Side chains at the interface of a minibinder and an SCP domain protein

The surface this binder covers, on an SCP domain-containing protein from Catenulispora, is an exposed strand edge flanked by helices and by loops rich in aromatic residues. The 66-residue minibinder pairs its second strand with that edge and rests its two helices alongside.

Target sequence: MTPPSSPSVPTFNSAAAVASALTEISTVRSWQGAAPLNVDPALVQAASKHTSDMVRTRNFSHSGSDGSSPTSRAQSMGCWALTKELIARGKPGDDIVRALMQDPDARQALLGFWNHKIGISAQQDPKTGDVYWTIELAWT

Starting binder sequence: SREERKRRMLRRFLEFMADFARMRRFSRSGEPGVTTSTVGGIDISVAWSKNTKGLFLIFLEKMKNA

Predicted starting complex, target first:
């Protein structure tokens, strides 16, 4: 009899994690006098597609396995004003927003006044336990 | 007011230009318009949009109509 190949992967609630990240971003933006970013369905779809792709292929990259780019993915969902894509890989319970705020380019994307729209997706790789995140940011 | 709208649009344009300048900085040593880092064991990567002309045109149209 072959034992299981690995221990149980820790539980990850994607919806709760995304909601918490959005709240945290909005809170930091409010301290800076910036309005909350508007969640945009096209950006959520683009983020979800790319997060799924990264988990499936275990390839942490802005390039999709189909050759797509952040811009082309957003455009395919109906958003032409993507300014930045952020990706992250960590563990369940990691404070991804705090980490992103320590990176100057990610912080500027999240806090800058020119972006108005956001889409976030997070998914756990069931084999490794790693959690992959994609955040799409758009001007309009 | 009209003047306040124009000031906001100009501020956005200047932020867009600064973002574009950062994109050029990273083409020198790696994948153009992409940065990577690790913070507290968390891998992070940022990619700038390559559609800079499209974004600029959107800005011009908003400025024209402000």
């Amino acid at each position: 009899m072959t034992p299981p190949s690995s221990p149980s992967v820790p539980t990850f609630n994607s919806a709760a994690a995304v909601a918490s990240a959005l709240t945290e971003i909005s809170t930091v933006r409010s301290w800076q006098g910036a309005a909350p970013l508007n969640v945009d369905p096209a950006l959520v779809q683009a983020a979800s597609k790319h997060t799924s792709d990264m988990v499936r292929t275990r390839n942490f990259s802005h390039s999709g396995s189909d050759g797509s780019s952040p811009t082309s993915r957003a455009q395919s969902m109906g958003c032409w004003a993507l300014t930045k894509e952020l990706i992250a890989r960590g563990k369940p319970g990691d404070d991804i927003v705090r980490a992103l705020m320590q990176d100057p380019d990610a912080r500027q994307a999240l806090l800058g006044f020119w972006n108005h729209k956001i889409g976030i997706s997070a998914q756990q790789d069931p084999k490794t336990g790693d959690v992959y995140w994609t955040i799409e940011l758009a001007w309009t | 007011s009209r003047e306040e709208r124009k000031r906001r649009m100009l501020r956005r344009f200047l932020e867009f230009m600064a973002d574009f300048a950062r994109m050029r900085r990273f083409s020198r040593s790696g994948e153009p318009g992409v940065t990577t880092s690790t913070v507290g064991g968390i891998d992070i990567s940022v990619a700038w949009s390559k559609n800079t002309k499209g974004l600029f045109l959107i800005f011009l149209e908003k400025m024209k109509n402000a």

All structures and outcomes here are computed predictions, and no binding has been measured. Each mutant is made from the best design so far and compared with it. Replaced residues belong to the binder, and the partners they touch belong to the target.

What happens with Arg12 to Glu and Ser49 to Thr? Arg12, in the first helix, hydrogen-bonds to target His116, while loop residue Ser49 bonds to Thr71 and the backbones of Leu82 and Thr83. Predicted affinity increases greatly, and both replacements are kept. Glu12 hydrogen-bonds to His116 and Trp139 and lies against Trp114, and Thr49 gives up the Leu82 bond. A carboxylate may suit these ring NH donors, although the two effects are not separated.

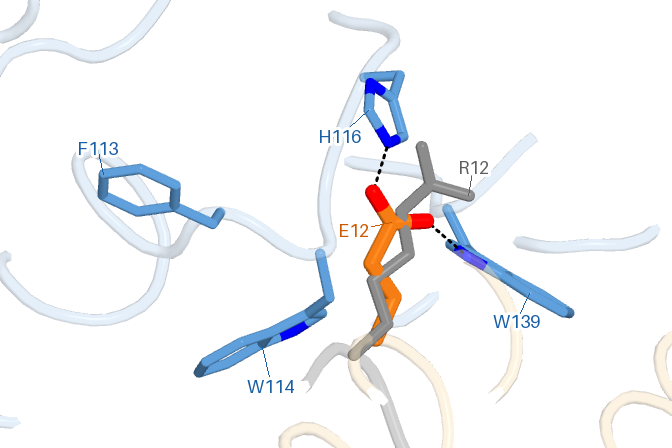
Arg12 to Glu, with the old side chain gray, the new one orange, and target Phe113, Trp114, His116 and Trp139 blue. Each close-up shows one of several predicted models, with close polar atoms joined by dashes; the description keeps to bonds found in a majority of the models.

How do Val46 to His and Phe59 to Met fare? Val46, on the pairing strand, touches target Leu86, Asp105 and Ala106, and Phe59, in the second helix, touches Trp139. This mutant comes out far behind in the prediction and is dropped. Met59 still meets Trp139 and His46 bonds to Asp103, but binder Asp19, Thr35 and Ser37 lose polar links to the target. The larger, polar ring may disrupt that network.

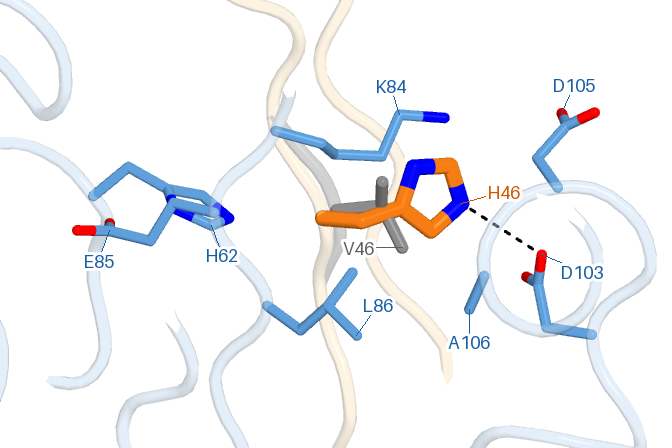
Val46 to His among target Lys84, Leu86, Asp103, Asp105 and Ala106.

What follows from Ser45 to Ile and Thr49 to His? Strand residue Ser45 sits against target Phe60, His62 and Ile87, and Thr49 bonds to Thr71 and Thr83. Computed binding goes down sharply, so neither is kept. Ile45 loses the side-chain hydrogen bond to His62, and His49 presses against Thr71 and Leu82. Backbone pairing survives, so added bulk at one or both sites is a possible cause.

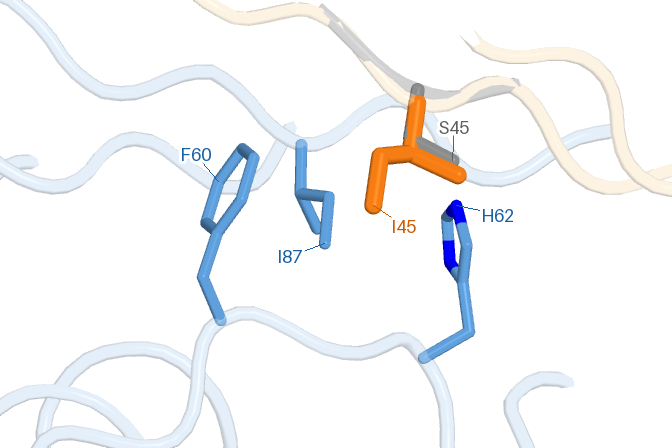
Ser45 to Ile beside target Phe60, His62 and Ile87.

What do Phe16 to Met and Met23 to Gln do in the first helix? Phe16 touches target Thr83 and Trp114, while Met23 has no lasting partner. The mutant is a better predicted binder, and both replacements carry forward. Met16 additionally reaches Trp139, and Gln23 hydrogen-bonds to Lys84 and touches Asp105. A flexible chain among aromatic rings and an amide beside charged groups could each contribute.

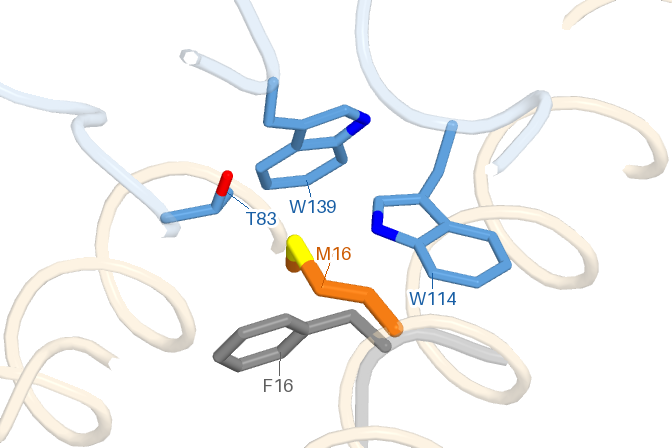
Phe16 to Met with target Thr83, Trp114 and Trp139.

How does the design respond to Phe26 to Arg and Trp48 to Ala? Phe26, in the first helix, makes no consistent contact, and strand residue Trp48 leans on target Lys84. Computed binding goes up, and this becomes the best design so far. Arg26 forms a salt bridge with Asp105 and touches Pro104, while Ala48 still reaches Lys84. The new charge pair may help, and the large ring appears dispensable.

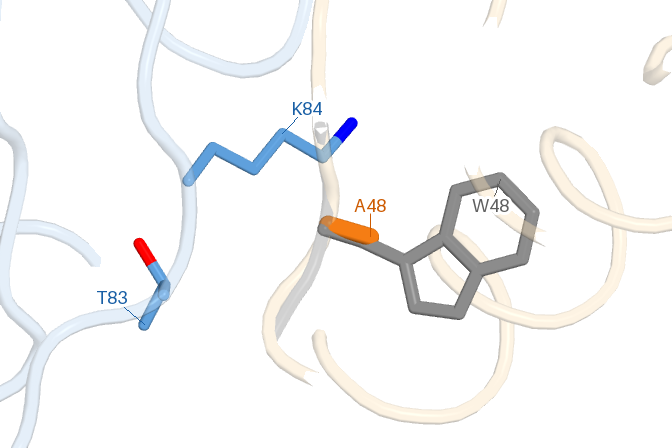
Trp48 to Ala next to target Thr83 and Lys84.

What is the effect of Phe20 to Met with Thr49 to Ser? Phe20, in the first helix, rests on target Thr83 and Lys84, and Thr49 bonds to Thr71 and Thr83. Predicted affinity is about the same, and the pair is not adopted. Met20 keeps only Thr83, while Ser49 regains the bond to the Leu82 backbone. These differences may be minor or may cancel.

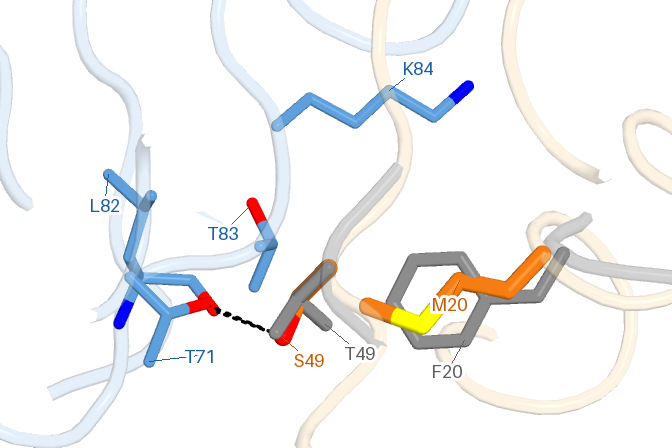
Thr49 to Ser and Phe20 to Met with target Thr71, Leu82, Thr83 and Lys84.

Where do Phe13 to Val and Ile58 to Met, one in each helix, leave the design? Both old residues touch target Trp139, and Ile58 also meets Trp80 and Ala81. The mutant comes out level in the prediction and is set aside. Val13 retains Trp139 and Met58 loses it, but binder Met9 now reaches that ring, perhaps compensating.

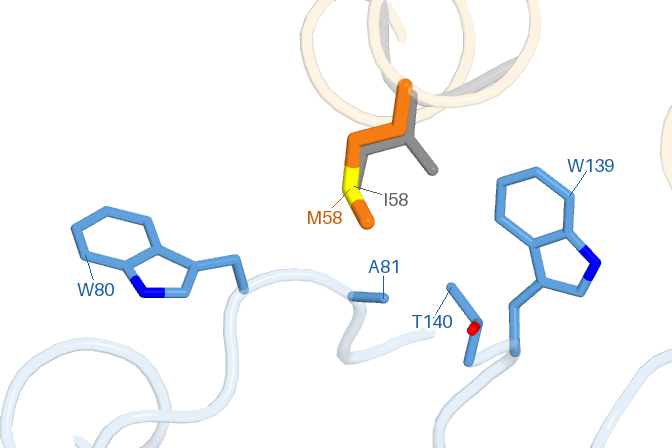
Ile58 to Met near target Trp80, Ala81, Trp139 and Thr140.

What about Ile42 to Ser with Thr49 to Ser? Strand residue Ile42 nestles against target Asp94, Ile96 and Ala99, while Thr49 holds Thr71 and Thr83. This is expected to be a much weaker binder and is discarded. Ser42 only hydrogen-bonds to Asp94, and the binder shifts so that Ser49 pairs with Glu85 instead of Thr83. Losing a hydrophobic anchor plausibly lets the strand slip.

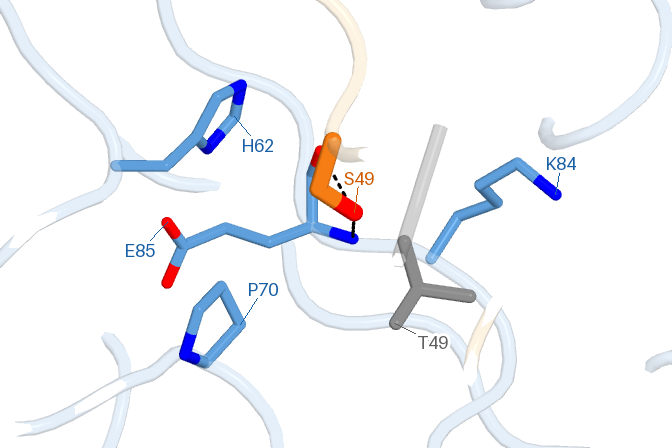
Thr49 to Ser, with the old binder laid onto the new pose, near target His62, Pro70, Lys84 and Glu85.

How do the strand replacements Ser45 to Glu and Val46 to Ile turn out? Ser45 hydrogen-bonds to target His62, and Val46 touches Leu86, Asp105 and Ala106. Computed binding holds steady, and neither is retained. Glu45 bonds to His62 through its backbone instead, and Ile46 adds contact with Lys84. The serine hydroxyl seems inessential, and position 46 appears to accept a slightly larger aliphatic group.

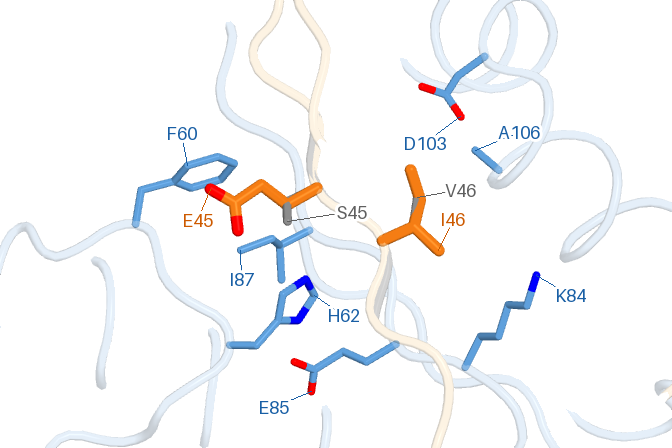
Val46 to Ile and Ser45 to Glu with target Phe60, His62, Lys84, Ile87 and Ala106.

What comes of Arg11 to Trp and Lys62 to Ile? In the first helix Arg11 touches target Phe113, and in the second Lys62 touches Trp139 and hydrogen-bonds to Thr140. Predicted affinity barely moves, so the best design so far stands. Trp11 keeps Phe113 and Ile62 keeps only Trp139, suggesting that the Thr140 bond is not critical.

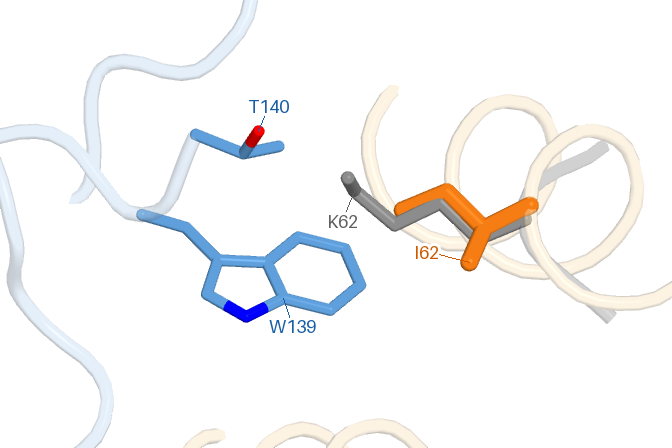
Lys62 to Ile beside target Trp139 and Thr140.

What results from Gln23 to Leu with Thr49 to Ser? Gln23 bonds to target Lys84 and touches Asp105, and Thr49 bonds to Thr71 and Thr83. The mutant is a comparable predicted binder and is not taken forward. Leu23 touches both partners without the hydrogen bond. Ser49 adds its Leu82 bond and binder Arg22 forms a salt bridge with Asp105, which may offset the loss.

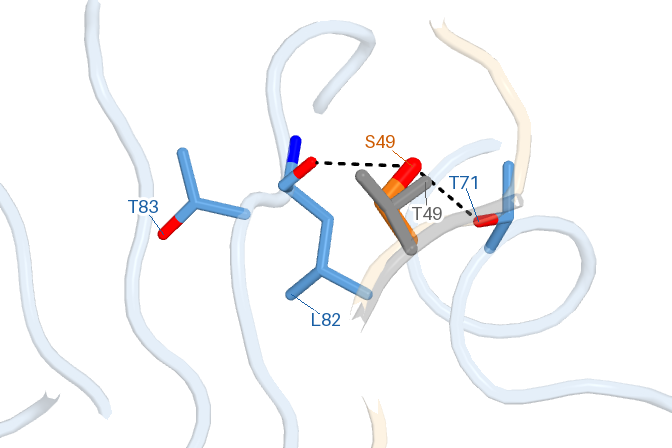
Thr49 to Ser with target Thr71, Leu82 and Thr83.

How does a mutant with Gln23 to Asn and Arg26 to Glu compare? Gln23 bonds to target Lys84, and Arg26 touches Pro104 and pairs with Asp105. Predicted affinity decreases, and both are rejected. The shorter Asn23 hardly reaches the target, while Glu26 puts a negative charge near Asp105. Lost reach and charge repulsion are both likely costs.

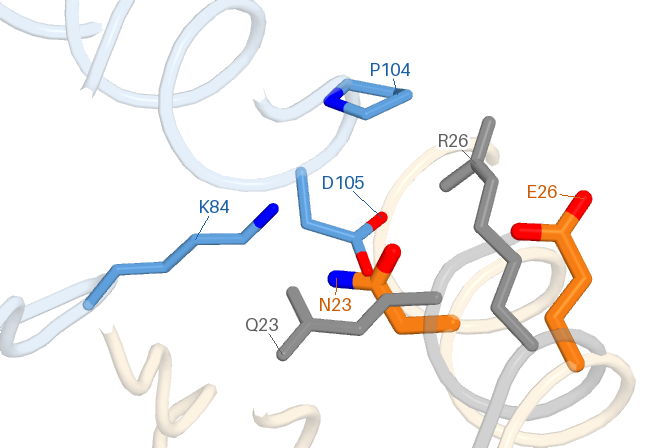
Gln23 to Asn and Arg26 to Glu near target Lys84, Pro104 and Asp105.

What happens when Ala47 to Tyr accompanies Thr49 to Ser? Ala47 touches target His62 and pairs with the Glu85 backbone, and Thr49 bonds to Thr71 and Thr83. Computed binding is essentially unchanged, and neither is kept. Tyr47 preserves the pairing and extends to Pro70, while Ser49 loses the Thr71 bond. There seems to be room for a ring at 47.

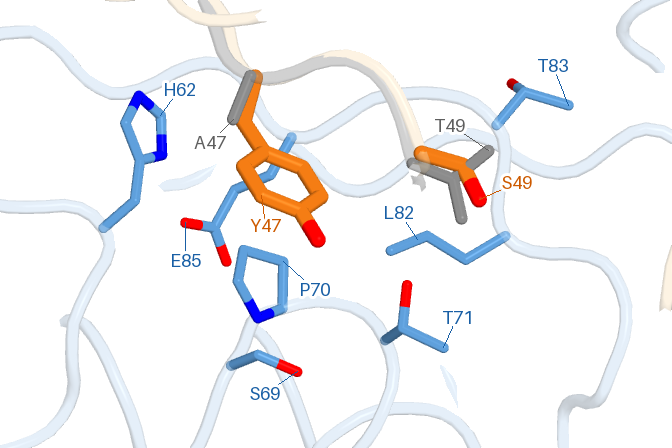
Ala47 to Tyr and Thr49 to Ser with target His62, Pro70, Thr71, Thr83 and Glu85.

How do Ile42 to Val and Phe59 to Tyr perform? Ile42 contacts target Asp94, Ile96 and Ala99, and Phe59 lies against Trp139. The prediction is roughly a tie, leaving the best design so far in place. Both new residues keep the same partners, probably because valine is still branched and hydrophobic and tyrosine still aromatic.

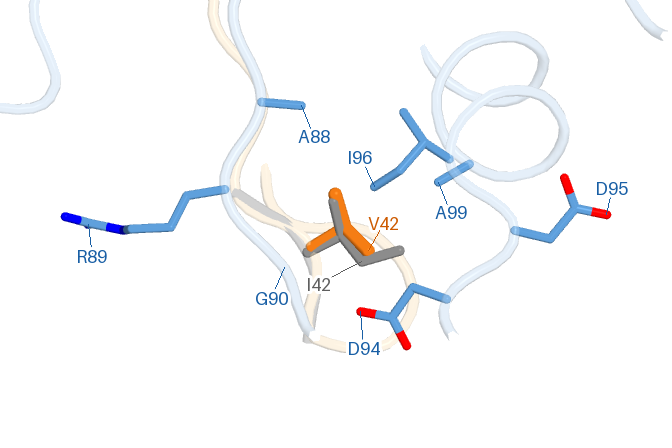
Ile42 to Val beside target Asp94, Ile96 and Ala99.

What do Asp43 to Val and Thr49 to Trp bring? Strand residue Asp43 touches target Phe60 and forms a salt bridge with Arg89, and Thr49 hydrogen-bonds to Thr71. The mutant is a poorer predicted binder and is dropped. Backbone pairing persists and Trp49 spreads onto Trp80, Ala81 and Leu82, but the salt bridge and the Thr71 bond disappear. Extra surface contact apparently fails to replace those polar links.

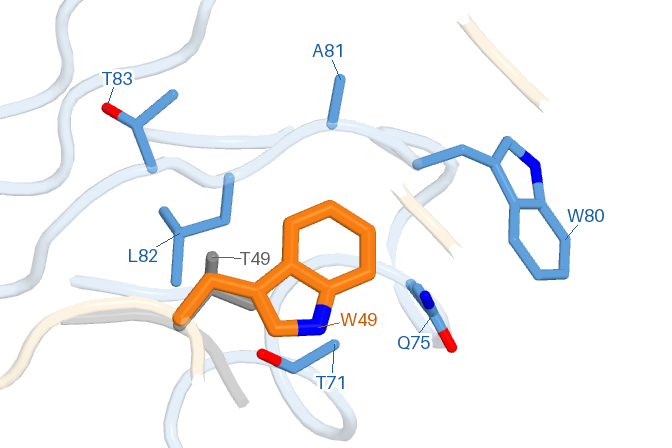
Thr49 to Trp among target Thr71, Trp80, Ala81, Leu82 and Thr83.

What follows from Glu12 to Arg with Val34 to Leu? Glu12 hydrogen-bonds to target His116 and Trp139, while Val34, in the first strand, only grazes His62. This pair comes out behind in the prediction and is not kept. Arg12 touches Phe113 and Trp114 but makes neither bond, and Leu34 remains peripheral. That fits a preference for a hydrogen-bond acceptor at 12, though Leu34 could contribute.

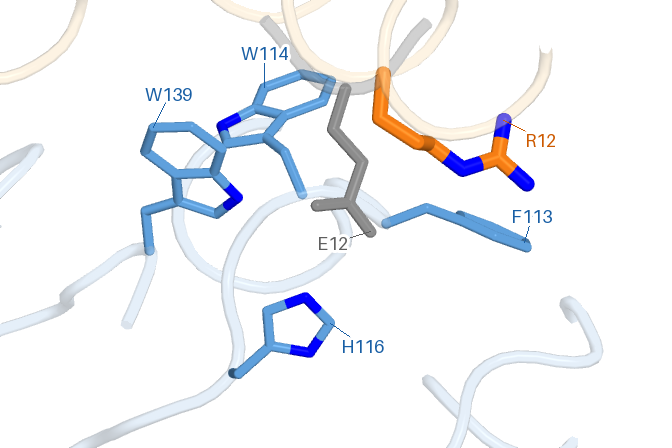
Glu12 to Arg with target Phe113, Trp114, His116 and Trp139.

How does Ser45 to Glu fare alongside Thr49 to Tyr? The old hydroxyls bond to target His62 and Thr71, respectively. The mutant is expected to be a weaker binder and is set aside. Glu45 bonds to His62 through its backbone, Tyr49 touches Thr71 without a hydrogen bond, and binder Asn51 loses contact with Thr71. Since Glu45 is tolerated alongside Ile46, the ring at 49 is the likelier cause.

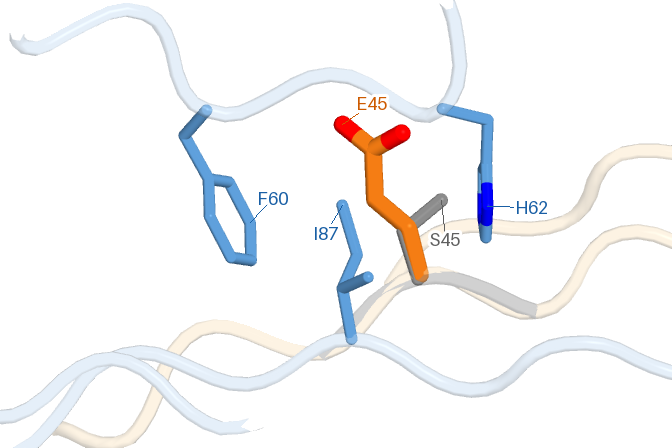
Ser45 to Glu beside target Phe60, His62 and Ile87.

What is the effect of Thr49 to Ser and Gly54 to Gln? Thr49 bonds to target Thr71 and Thr83, and Gly54, in the second helix, has no regular partner. Predicted affinity stays about level, and neither is adopted. Ser49 keeps both bonds and Gln54 merely brushes Trp80, which probably explains the similarity.

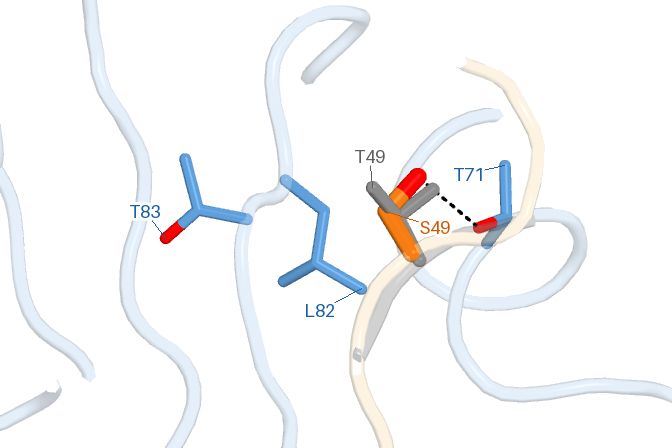
Thr49 to Ser near target Thr71, Leu82 and Thr83.

The best design overall combines Arg12 to Glu, Phe16 to Met, Met23 to Gln, Phe26 to Arg, Trp48 to Ala and Ser49 to Thr. It is a far better predicted binder than the start, and its interface is modelled with confidence.

Final binder sequence: SREERKRRMLREFLEMMADFARQRRRSRSGEPGVTTSTVGGIDISVAATKNTKGLFLIFLEKMKNA

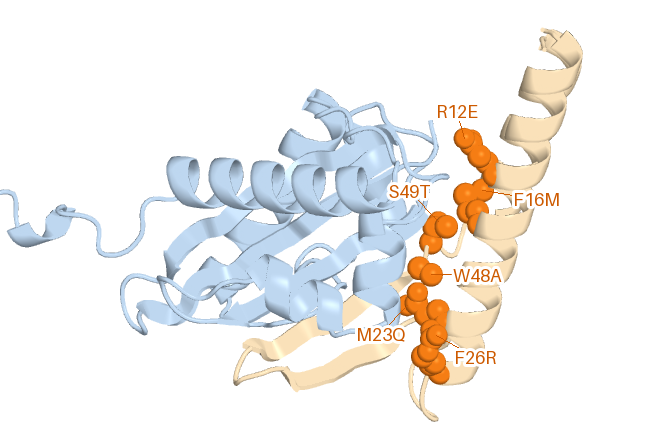
The whole final complex, with the target pale blue, the binder pale orange and the side chains that differ from the start as orange spheres.

The predictions favor a binder whose residues 43 to 49 pair with the target backbone from Arg89 to Thr83. Along this strand they favor isoleucine or valine at 42 and 46, aspartate at 43 facing target Arg89, and a small hydroxyl residue, threonine or serine, at 49 near target Thr71. Alanine suffices at 48.

In the first helix, the favored design places glutamate at 12 toward target His116 and Trp139, methionine at 16 against the target's tryptophans, glutamine or leucine at 23 beside target Lys84, and arginine at 26 opposite target Asp105. The second helix covers target Trp80, Ala81 and Trp139 and tolerates several hydrophobic side chains.

Because replacements come in pairs, these individual preferences remain inferences. The features to avoid, as they accompany weaker predicted binding, are serine at 42, histidine at 46, an aromatic ring at 49, arginine at 12 and a negative charge at 26, and possibly valine at 43, isoleucine at 45 and asparagine at 23.